# Antibody contacts with a peptidase M15A domain protein

A loop aspartate, held between arginines from the heavy and light chains of an antibody Fv, marked the starting site on the target, a peptidase M15A C-terminal domain-containing protein from Phyllobacteriaceae. All structures and effects described here were predicted by models, and none was tested experimentally.

Target sequence: MSTATTLATGVMICGLSVASLYANQAPEAHNPRGLQDLTPDFESKLEVAYTKQTDNVTTNCFPAQLGAVLATLHRRFGKRPVVTSGYRPRSGRSMHAKCKAADIRIPGVNPGQIARYARSLDGIGGVGTYCSTGIVHVDVGPRRDWHYCTRMKKVASLRP

Starting Fv: VH: EVQLQQSGAELVKPGASVKLSCTSSGFTFTYSGIQWVKQRPEEGLEWIGRIYPDNGDTKYDPKFQGKATITVDTSSNTAYLQLNSLTSEDTALYYCTRGSLYIPFLFDYWGQGTLVTVSA VL: DIQMTQSPASLSASVGETVTITCRASGNILDHLSWFQQKQGKSPQLLVYSASSLADGVPSRFSGSGSGTQYSLKINSLQPEDFGTYYCQHSFDGLRTFGGGTKLEIK

Computed backbone of the complex, before any changes:
Amino acid sequence: MSTATTLATGVMICGLSVASLYANQAPEAHNPRGLQDLTPDFESKLEVAYTKQTDNVTTNCFPAQLGAVLATLHRRFGKRPVVTSGYRPRSGRSMHAKCKAADIRIPGVNPGQIARYARSLDGIGGVGTYCSTGIVHVDVGPRRDWHYCTRMKKVASLRP
Amino acid sequence: EVQLQQSGAELVKPGASVKLSCTSSGFTFTYSGIQWVKQRPEEGLEWIGRIYPDNGDTKYDPKFQGKATITVDTSSNTAYLQLNSLTSEDTALYYCTRGSLYIPFLFDYWGQGTLVTVSA
Amino acid sequence: DIQMTQSPASLSASVGETVTITCRASGNILDHLSWFQQKQGKSPQLLVYSASSLADGVPSRFSGSGSGTQYSLKINSLQPEDFGTYYCQHSFDGLRTFGGGTKLEIK
Repeated sequence: MSTATTLATGVMICGLSVASLYANQAPEAHNPRGLQDLTPDFESKLEVAYTKQTDNVTTNCFPAQLGAVLATLHRRFGKRPVVTSGYRPRSGRSMHAKCKAADIRIPGVNPGQIARYARSLDGIGGVGTYCSTGIVHVDVGPRRDWHYCTRMKKVASLRP
Repeated sequence: EVQLQQSGAELVKPGASVKLSCTSSGFTFTYSGIQWVKQRPEEGLEWIGRIYPDNGDTKYDPKFQGKATITVDTSSNTAYLQLNSLTSEDTALYYCTRGSLYIPFLFDYWGQGTLVTVSA
Repeated sequence: DIQMTQSPASLSASVGETVTITCRASGNILDHLSWFQQKQGKSPQLLVYSASSLADGVPSRFSGSGSGTQYSLKINSLQPEDFGTYYCQHSFDGLRTFGGGTKLEIK
């Protein structure tokens, strides 16, 4: 019926043209929201998505990609993740040293289930589990998986 | 309010390249992802890829690897889709989309689409 | 790569009827499933995300369900404005694939 000939209201017989669909849809150059892009900092936006185990946990430098991971885990499991460790500047080559990683728990949720779901997320990098603490590590660095159990002292997998 | 304004229609020759733009307003550009979707006439939707504006990280459907390049200019809140080595199969309507902070890449805001026509 | 099989390809129904559209994924997508509506000449619009969550402003007559590899969109009490094409989409593991679409026509 109509394709490239479709136009916006009043010009058209159902065949809308692309040109009319593009005409003046944008607001004026002085977008009020654009002028306000400086209002929320990243951490204030993410306080709805997770909590910190203690005030000493640093999360304010988390990139948007890591915030998205935490928010998605919140929605999936119905409870905000508790971040037990965030930015750790003196942790060497760890993604925590780059403010790209979070160690988390979700109350009442099995760490294995958290890790399996986290692995399926867009932008996820490292996903690790720790049997002794029930901690799940998530980051937005290179893809990598690990599972550490203190009972059996397993070496990290040689295969990524 | 969140708005995505796309560049105008393009008529191009086979073998050429084209660069489409998507200018965002009404949200913090660096907190969400921008995605591109192709729709050929009388056909369904195809995901091309996405970019996180805050660090430039991209991901593409394998079908578009080498065909498409997604970039951003954060100073102008604009994302770009470049399509290379155009053929008649690239004639389509191209949408940009974005998600919110809580649900990045949710596709809850769509641009109006840009028609690319590849004709000799 | 996860394939999405959407059925039926087309569907005719009367105002007031209840319709169901289905999508099957070739592997478990862990509820990373969205539904979209596209009316003629318009951009697609999100209806459902995360398998069962309604997007803002979507009427409650729409509902999504399913898990694993099998998902459905249900439209209760069909209205004239509901005709158009419906698409499912997975977003599992950072890739996205749309289903082939379902054209919903009013009898």

Binder residues carry H: (heavy chain) or L: (light chain), and target residues have no prefix. Numbering is sequential along each chain.

## The heavy-chain loops and the helix arginines

The first design combined H:Tyr52Phe and H:Leu101Ala, replacing residues that lay against Gln65 and Lys45, respectively. Predicted binding was better than that of the starting Fv, and both mutations were kept. The binder shifted, setting H:Phe52 against Asp122 and Gly123, while H:Ala101 had no stable contact and CDR-H2 lost hydrogen bonds to Ala64 and Gln65. Trimming these side chains may have allowed a better overall fit.

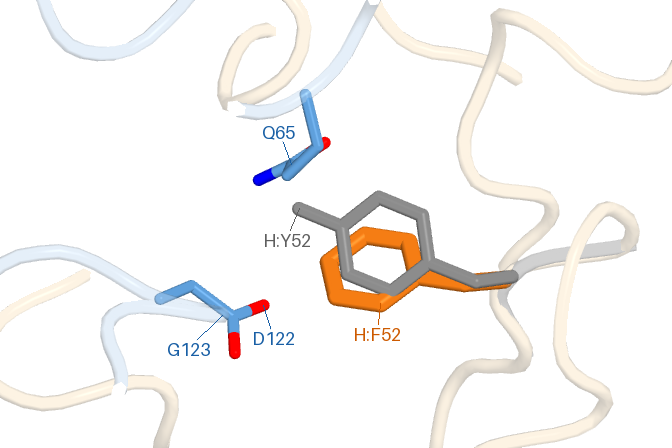
H:Tyr52Phe near Gln65, Asp122 and Gly123, with the old binder overlaid on the new pose (old side chain gray, new orange, target blue). In every panel, a dashed line is a polar contact in that particular model; the text counts only contacts that most of the models share.

H:Tyr102Glu replaced a ring resting on Lys45, and L:Ser53Lys a serine that grazed Arg75. The pair seemed binding-neutral in the model and was not kept. H:Glu102 formed salt bridges with Lys45 and Arg75, which perhaps only repaid the cost of stripping water from the charges.

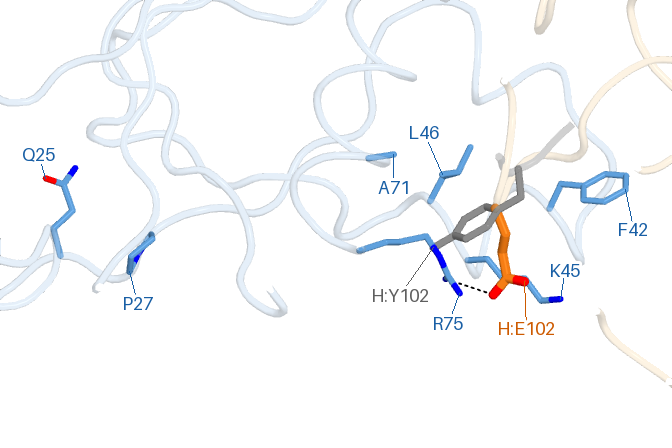
H:Tyr102Glu with target residues including Phe42, Lys45 and Arg75.

H:Tyr109Met changed a residue without a stable target partner, while L:Asp31Val changed one salt-bridged to Arg76. This variant was predicted to bind less strongly than the best design so far. L:Val31 still touched Arg76 but could not balance its charge, a likely contributor to the loss.

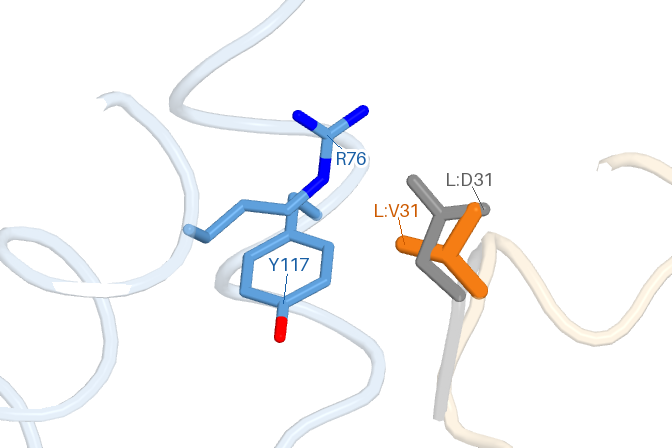
L:Asp31Val near Arg76 and Tyr117, with the old binder overlaid on the new pose.

## CDR-H3, CDR-L3 and the Asp122 loop

H:Phe105Tyr altered a ring lying against Asp122, and L:Gly94Asp a glycine that skimmed Ser120 and Asp122. Together they appeared highly detrimental to predicted binding. No reliable bound arrangement emerged, although repulsion between L:Asp94 and Asp122 or a poorly accommodated hydroxyl was plausible.

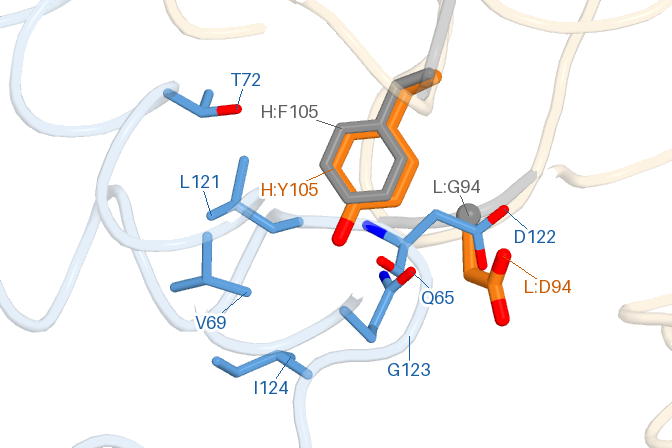
H:Phe105Tyr and L:Gly94Asp overlaid on the earlier pose, near Val69, Thr72, Leu121 and Asp122.

Next came H:Arg50Glu, at a salt bridge to Asp122, and H:Pro104Ile, at a contact with Ala68. Predicted affinity went down sharply, and the binder could not be placed with confidence. The charge reversal probably set acid against acid, and losing proline may also have reshaped CDR-H3.

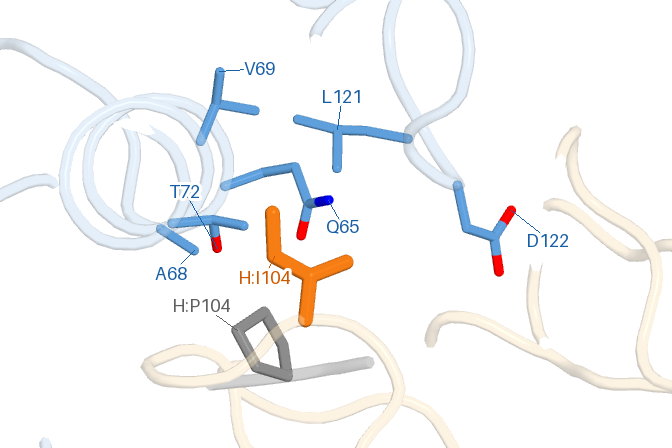
H:Pro104Ile overlaid on the earlier pose, near Ala68, Val69 and Thr72.

L:Leu30Asp was paired with L:Asp93Phe. The leucine had contacted Arg116 and Tyr117, and the aspartate had made a salt bridge to Arg143 and a backbone hydrogen bond to Ser120. Modelled binding was worse than that of the best design so far. L:Asp30 paired with Arg116, while L:Phe93 kept the backbone bond and lay against Arg119, Ser120 and Arg143. These contacts apparently did not make up for the lost Tyr117 packing and Arg143 salt bridge.

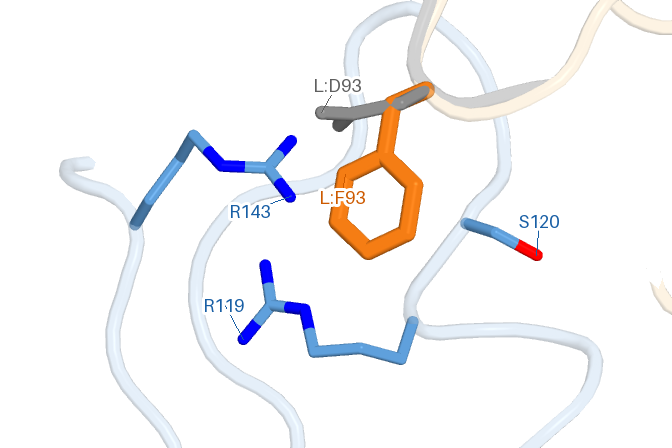
L:Asp93Phe near Arg119, Ser120 and Arg143, with the old binder overlaid on the new pose.

H:Gly26Met and L:Gly94Lys replaced glycines, the former without a lasting contact and the latter just reaching Ser120 and Asp122. They seemed to hurt computed binding greatly. H:Met26 found no partner, and L:Lys94 sat near Arg143, where like charges may have repelled.

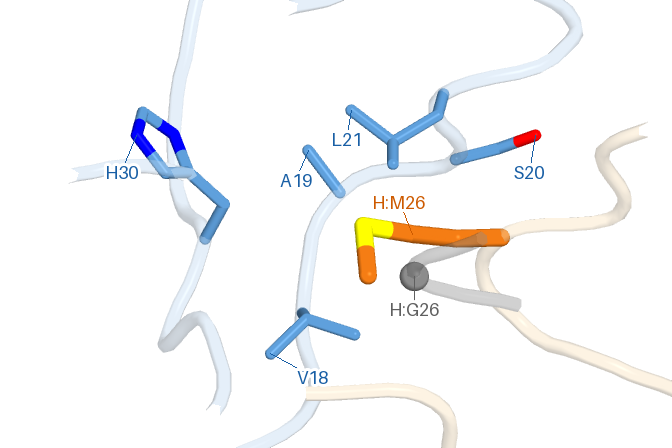
H:Gly26Met with Val18 to Leu21 and His30, the old binder overlaid on the new pose.

L:Gly94Asp, at the fringe of Ser120 and Asp122, returned with H:Tyr109Phe, at a position lacking stable contact. The variant was predicted to bind far less strongly than the best design so far. H:Phe109 reached Asn31, while L:Asp94 only brushed Asp122. A repeated loss with a different companion mutation cast suspicion on the aspartate.

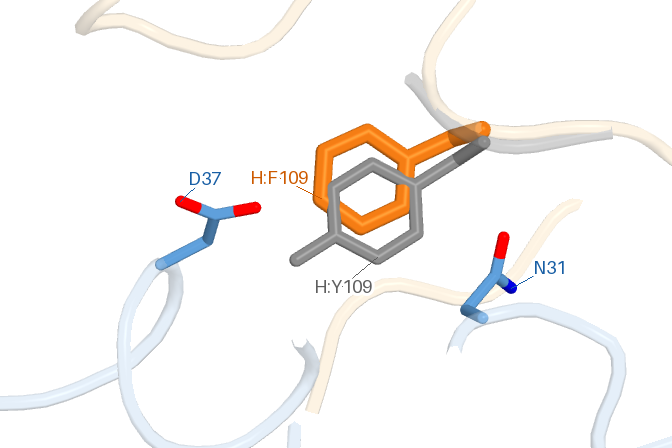
H:Tyr109Phe near Asn31 and Asp37, with the old binder overlaid on the new pose.

H:Phe105Tyr was then combined with L:Asp31Asn, changing partners of Asp122 and Arg76, respectively. The pair appeared very detrimental to modelled binding. H:Tyr105 merely grazed Thr72, and L:Asn31 had no persistent contact. Either the added hydroxyl or the missing charge could have been responsible.

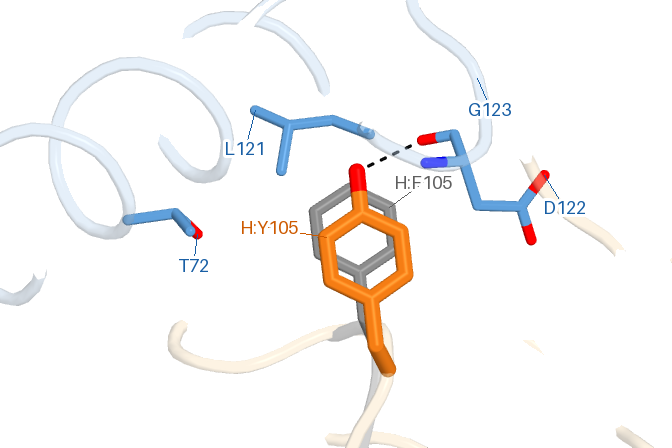
H:Phe105Tyr near Thr72, Leu121 and Asp122, with the old binder overlaid on the new pose.

## CDR-H2 and the Arg75 flank

H:Phe27Met changed a residue with no regular target contact, and H:Phe52Tyr restored the hydroxyl on the ring beside Asp122 and Gly123. Predicted affinity fell steeply. H:Tyr52 touched Gln65 and hydrogen-bonded to Asp122, so the contacts did not explain the result. Losing H:Phe27 might instead have disturbed the fold of CDR-H1.

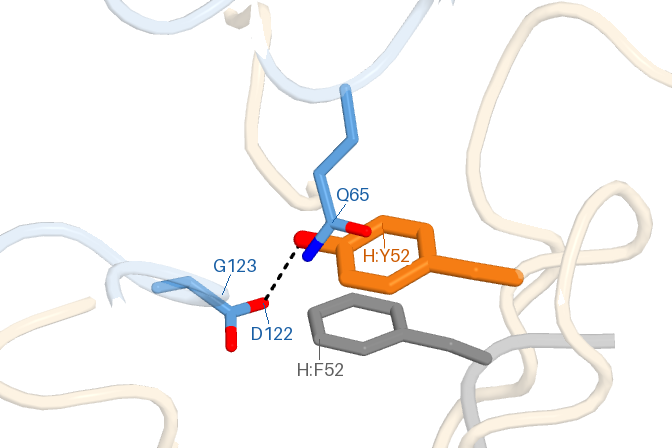
H:Phe52Tyr beside Gln65, Asp122 and Gly123.

L:Tyr49Asp replaced a framework ring resting on Arg75, accompanied by L:Gly94Lys at the edge of Ser120 and Asp122. Computed binding was worse than that of the best design so far. L:Asp49 formed a salt bridge with Arg75 and L:Lys94 touched Asp122, but L:Leu30 left Tyr117. Since designs with either charge at L:94 had lost ground, that loop may depend on glycine's small size or backbone freedom.

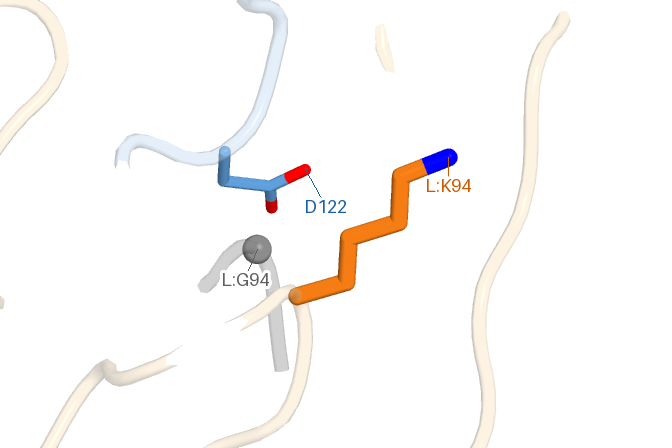
L:Gly94Lys beside Asp122.

H:Asp108Ala removed a charge without a stable target partner, and L:Ser53Lys again replaced the serine that skimmed Arg75. The pair seemed to help predicted binding and was carried forward. Neither new residue made firm contact, but a shift brought H:Phe52 onto Gln65, H:Pro104 onto Ala71 and H:Phe105 onto Ala68. The alanine may have let CDR-H3 settle against the helix, although neither mutation was tested alone.

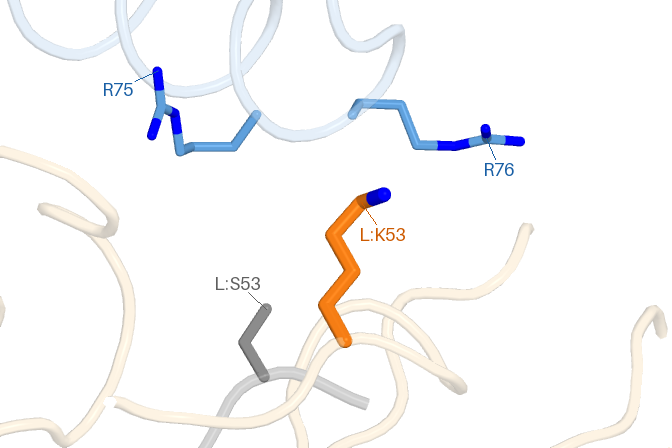
L:Ser53Lys near Arg75 and Arg76.

## The helical face and its adjoining loop

H:Pro104Thr altered the contact with Ala68 and Ala71, and L:Leu30Thr the contact with Arg116. This variant was expected to bind far less strongly than the best design so far. The binder adopted a different pose, with H:Thr104 disengaged and L:Thr30 only brushing Arg116 and Tyr117. Proline's rigidity or leucine's nonpolar reach may have mattered, consistent with the earlier replacements of each.

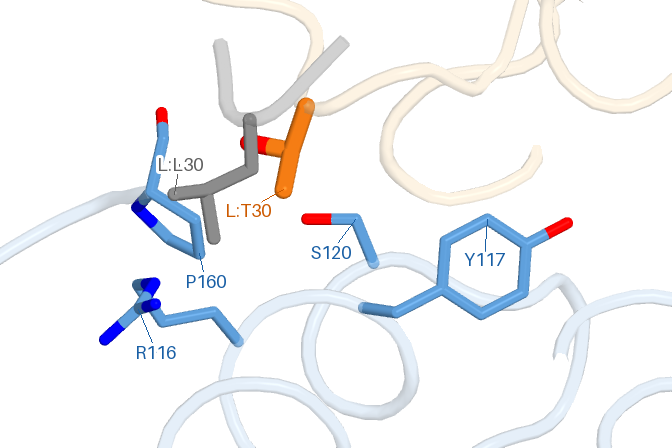
L:Leu30Thr near Arg116, Tyr117 and Ser120.

L:Asp93Glu lengthened the acid that engaged Arg143 and Ser120, while L:Arg96Tyr replaced an arginine salt-bridged to Asp122. The mutations appeared beneficial to predicted binding, and both were kept. L:Glu93 lost the Arg143 salt bridge but retained the backbone bond and lay against Ser120. L:Tyr96 contacted and hydrogen-bonded to Asp122. With H:Arg50 already supplying a countercharge, a neutral donor may have suited that aspartate better.

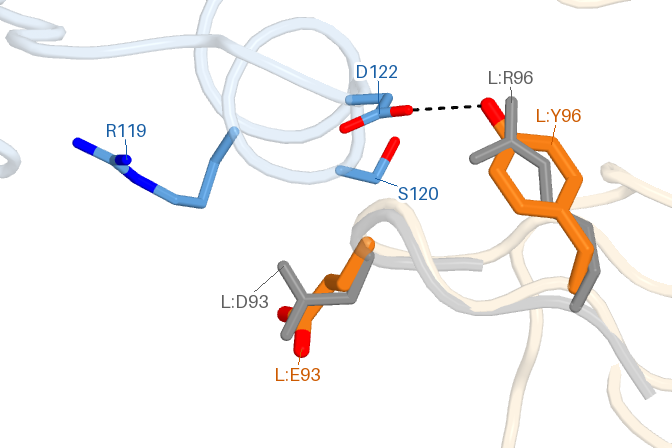
L:Asp93Glu and L:Arg96Tyr near Arg119, Ser120 and Asp122, with the old binder overlaid on the new pose.

H:Tyr31Gln changed a ring in faint contact with Glu43, Lys45 and Ala64, and H:Phe105Leu one seated against Ala68, Thr72 and Asp122. Predicted affinity dropped greatly. In a different pose, H:Gln31 grazed Ala64, while H:Leu105 kept Ala68 and Thr72 but exchanged Asp122 for Leu121. Leucine was perhaps too small to span helix and loop as the ring had.

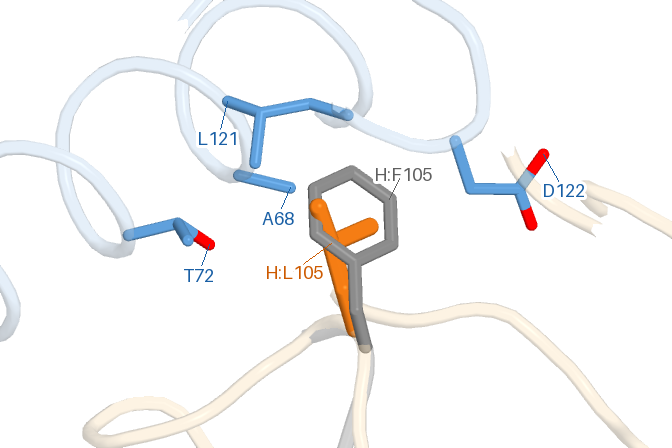
H:Phe105Leu near Ala68, Thr72, Leu121 and Asp122, with the old binder overlaid on the new pose.

## The whole interface

The best design overall carried H:Tyr52Phe, H:Leu101Ala, H:Asp108Ala, L:Ser53Lys, L:Asp93Glu and L:Arg96Tyr. It was predicted to bind far better than the starting Fv, through a confidently modelled interface.

Final Fv: VH: EVQLQQSGAELVKPGASVKLSCTSSGFTFTYSGIQWVKQRPEEGLEWIGRIFPDNGDTKYDPKFQGKATITVDTSSNTAYLQLNSLTSEDTALYYCTRGSAYIPFLFAYWGQGTLVTVSA VL: DIQMTQSPASLSASVGETVTITCRASGNILDHLSWFQQKQGKSPQLLVYSASKLADGVPSRFSGSGSGTQYSLKINSLQPEDFGTYYCQHSFEGLYTFGGGTKLEIK

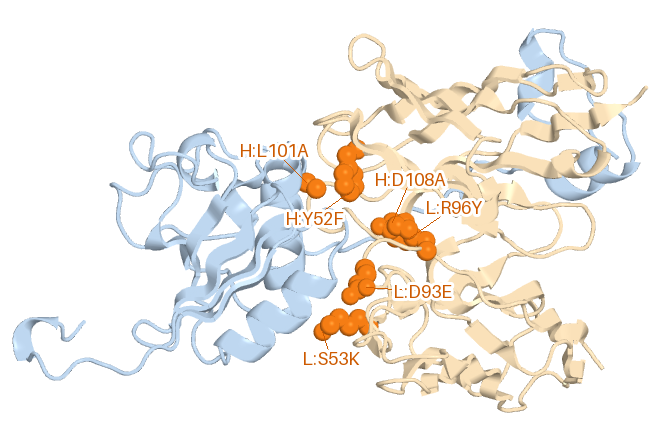
The final complex, with the target pale blue, the binder pale orange and the mutated side chains as orange spheres.

The predictions favored surrounding Asp122 with positive charges (H:Arg50 and H:Lys59), a neutral hydrogen-bond donor (L:Tyr96) and nonpolar rings (H:Phe52 and H:Phe105). The helix face at Ala68 and Thr72 suited close packing by H:Pro104 and H:Phe105. Arg76 favored an acid at L:31, whereas Arg75 was well served by H:Tyr102 and L:Tyr49, where designs with acids brought no gain. On the other helix, L:Leu30 covered Arg116, and Ser120 hydrogen-bonded to L:His32 and the backbone of L:Glu93.

The predictions disfavored designs with a charged residue in place of L:Gly94, an acid at H:50, a neutral residue at L:31, or replacements of L:Leu30, H:Pro104 or H:Phe105. Because mutations always came in pairs, these preferences remained inferences, firmest where a position behaved alike across several designs.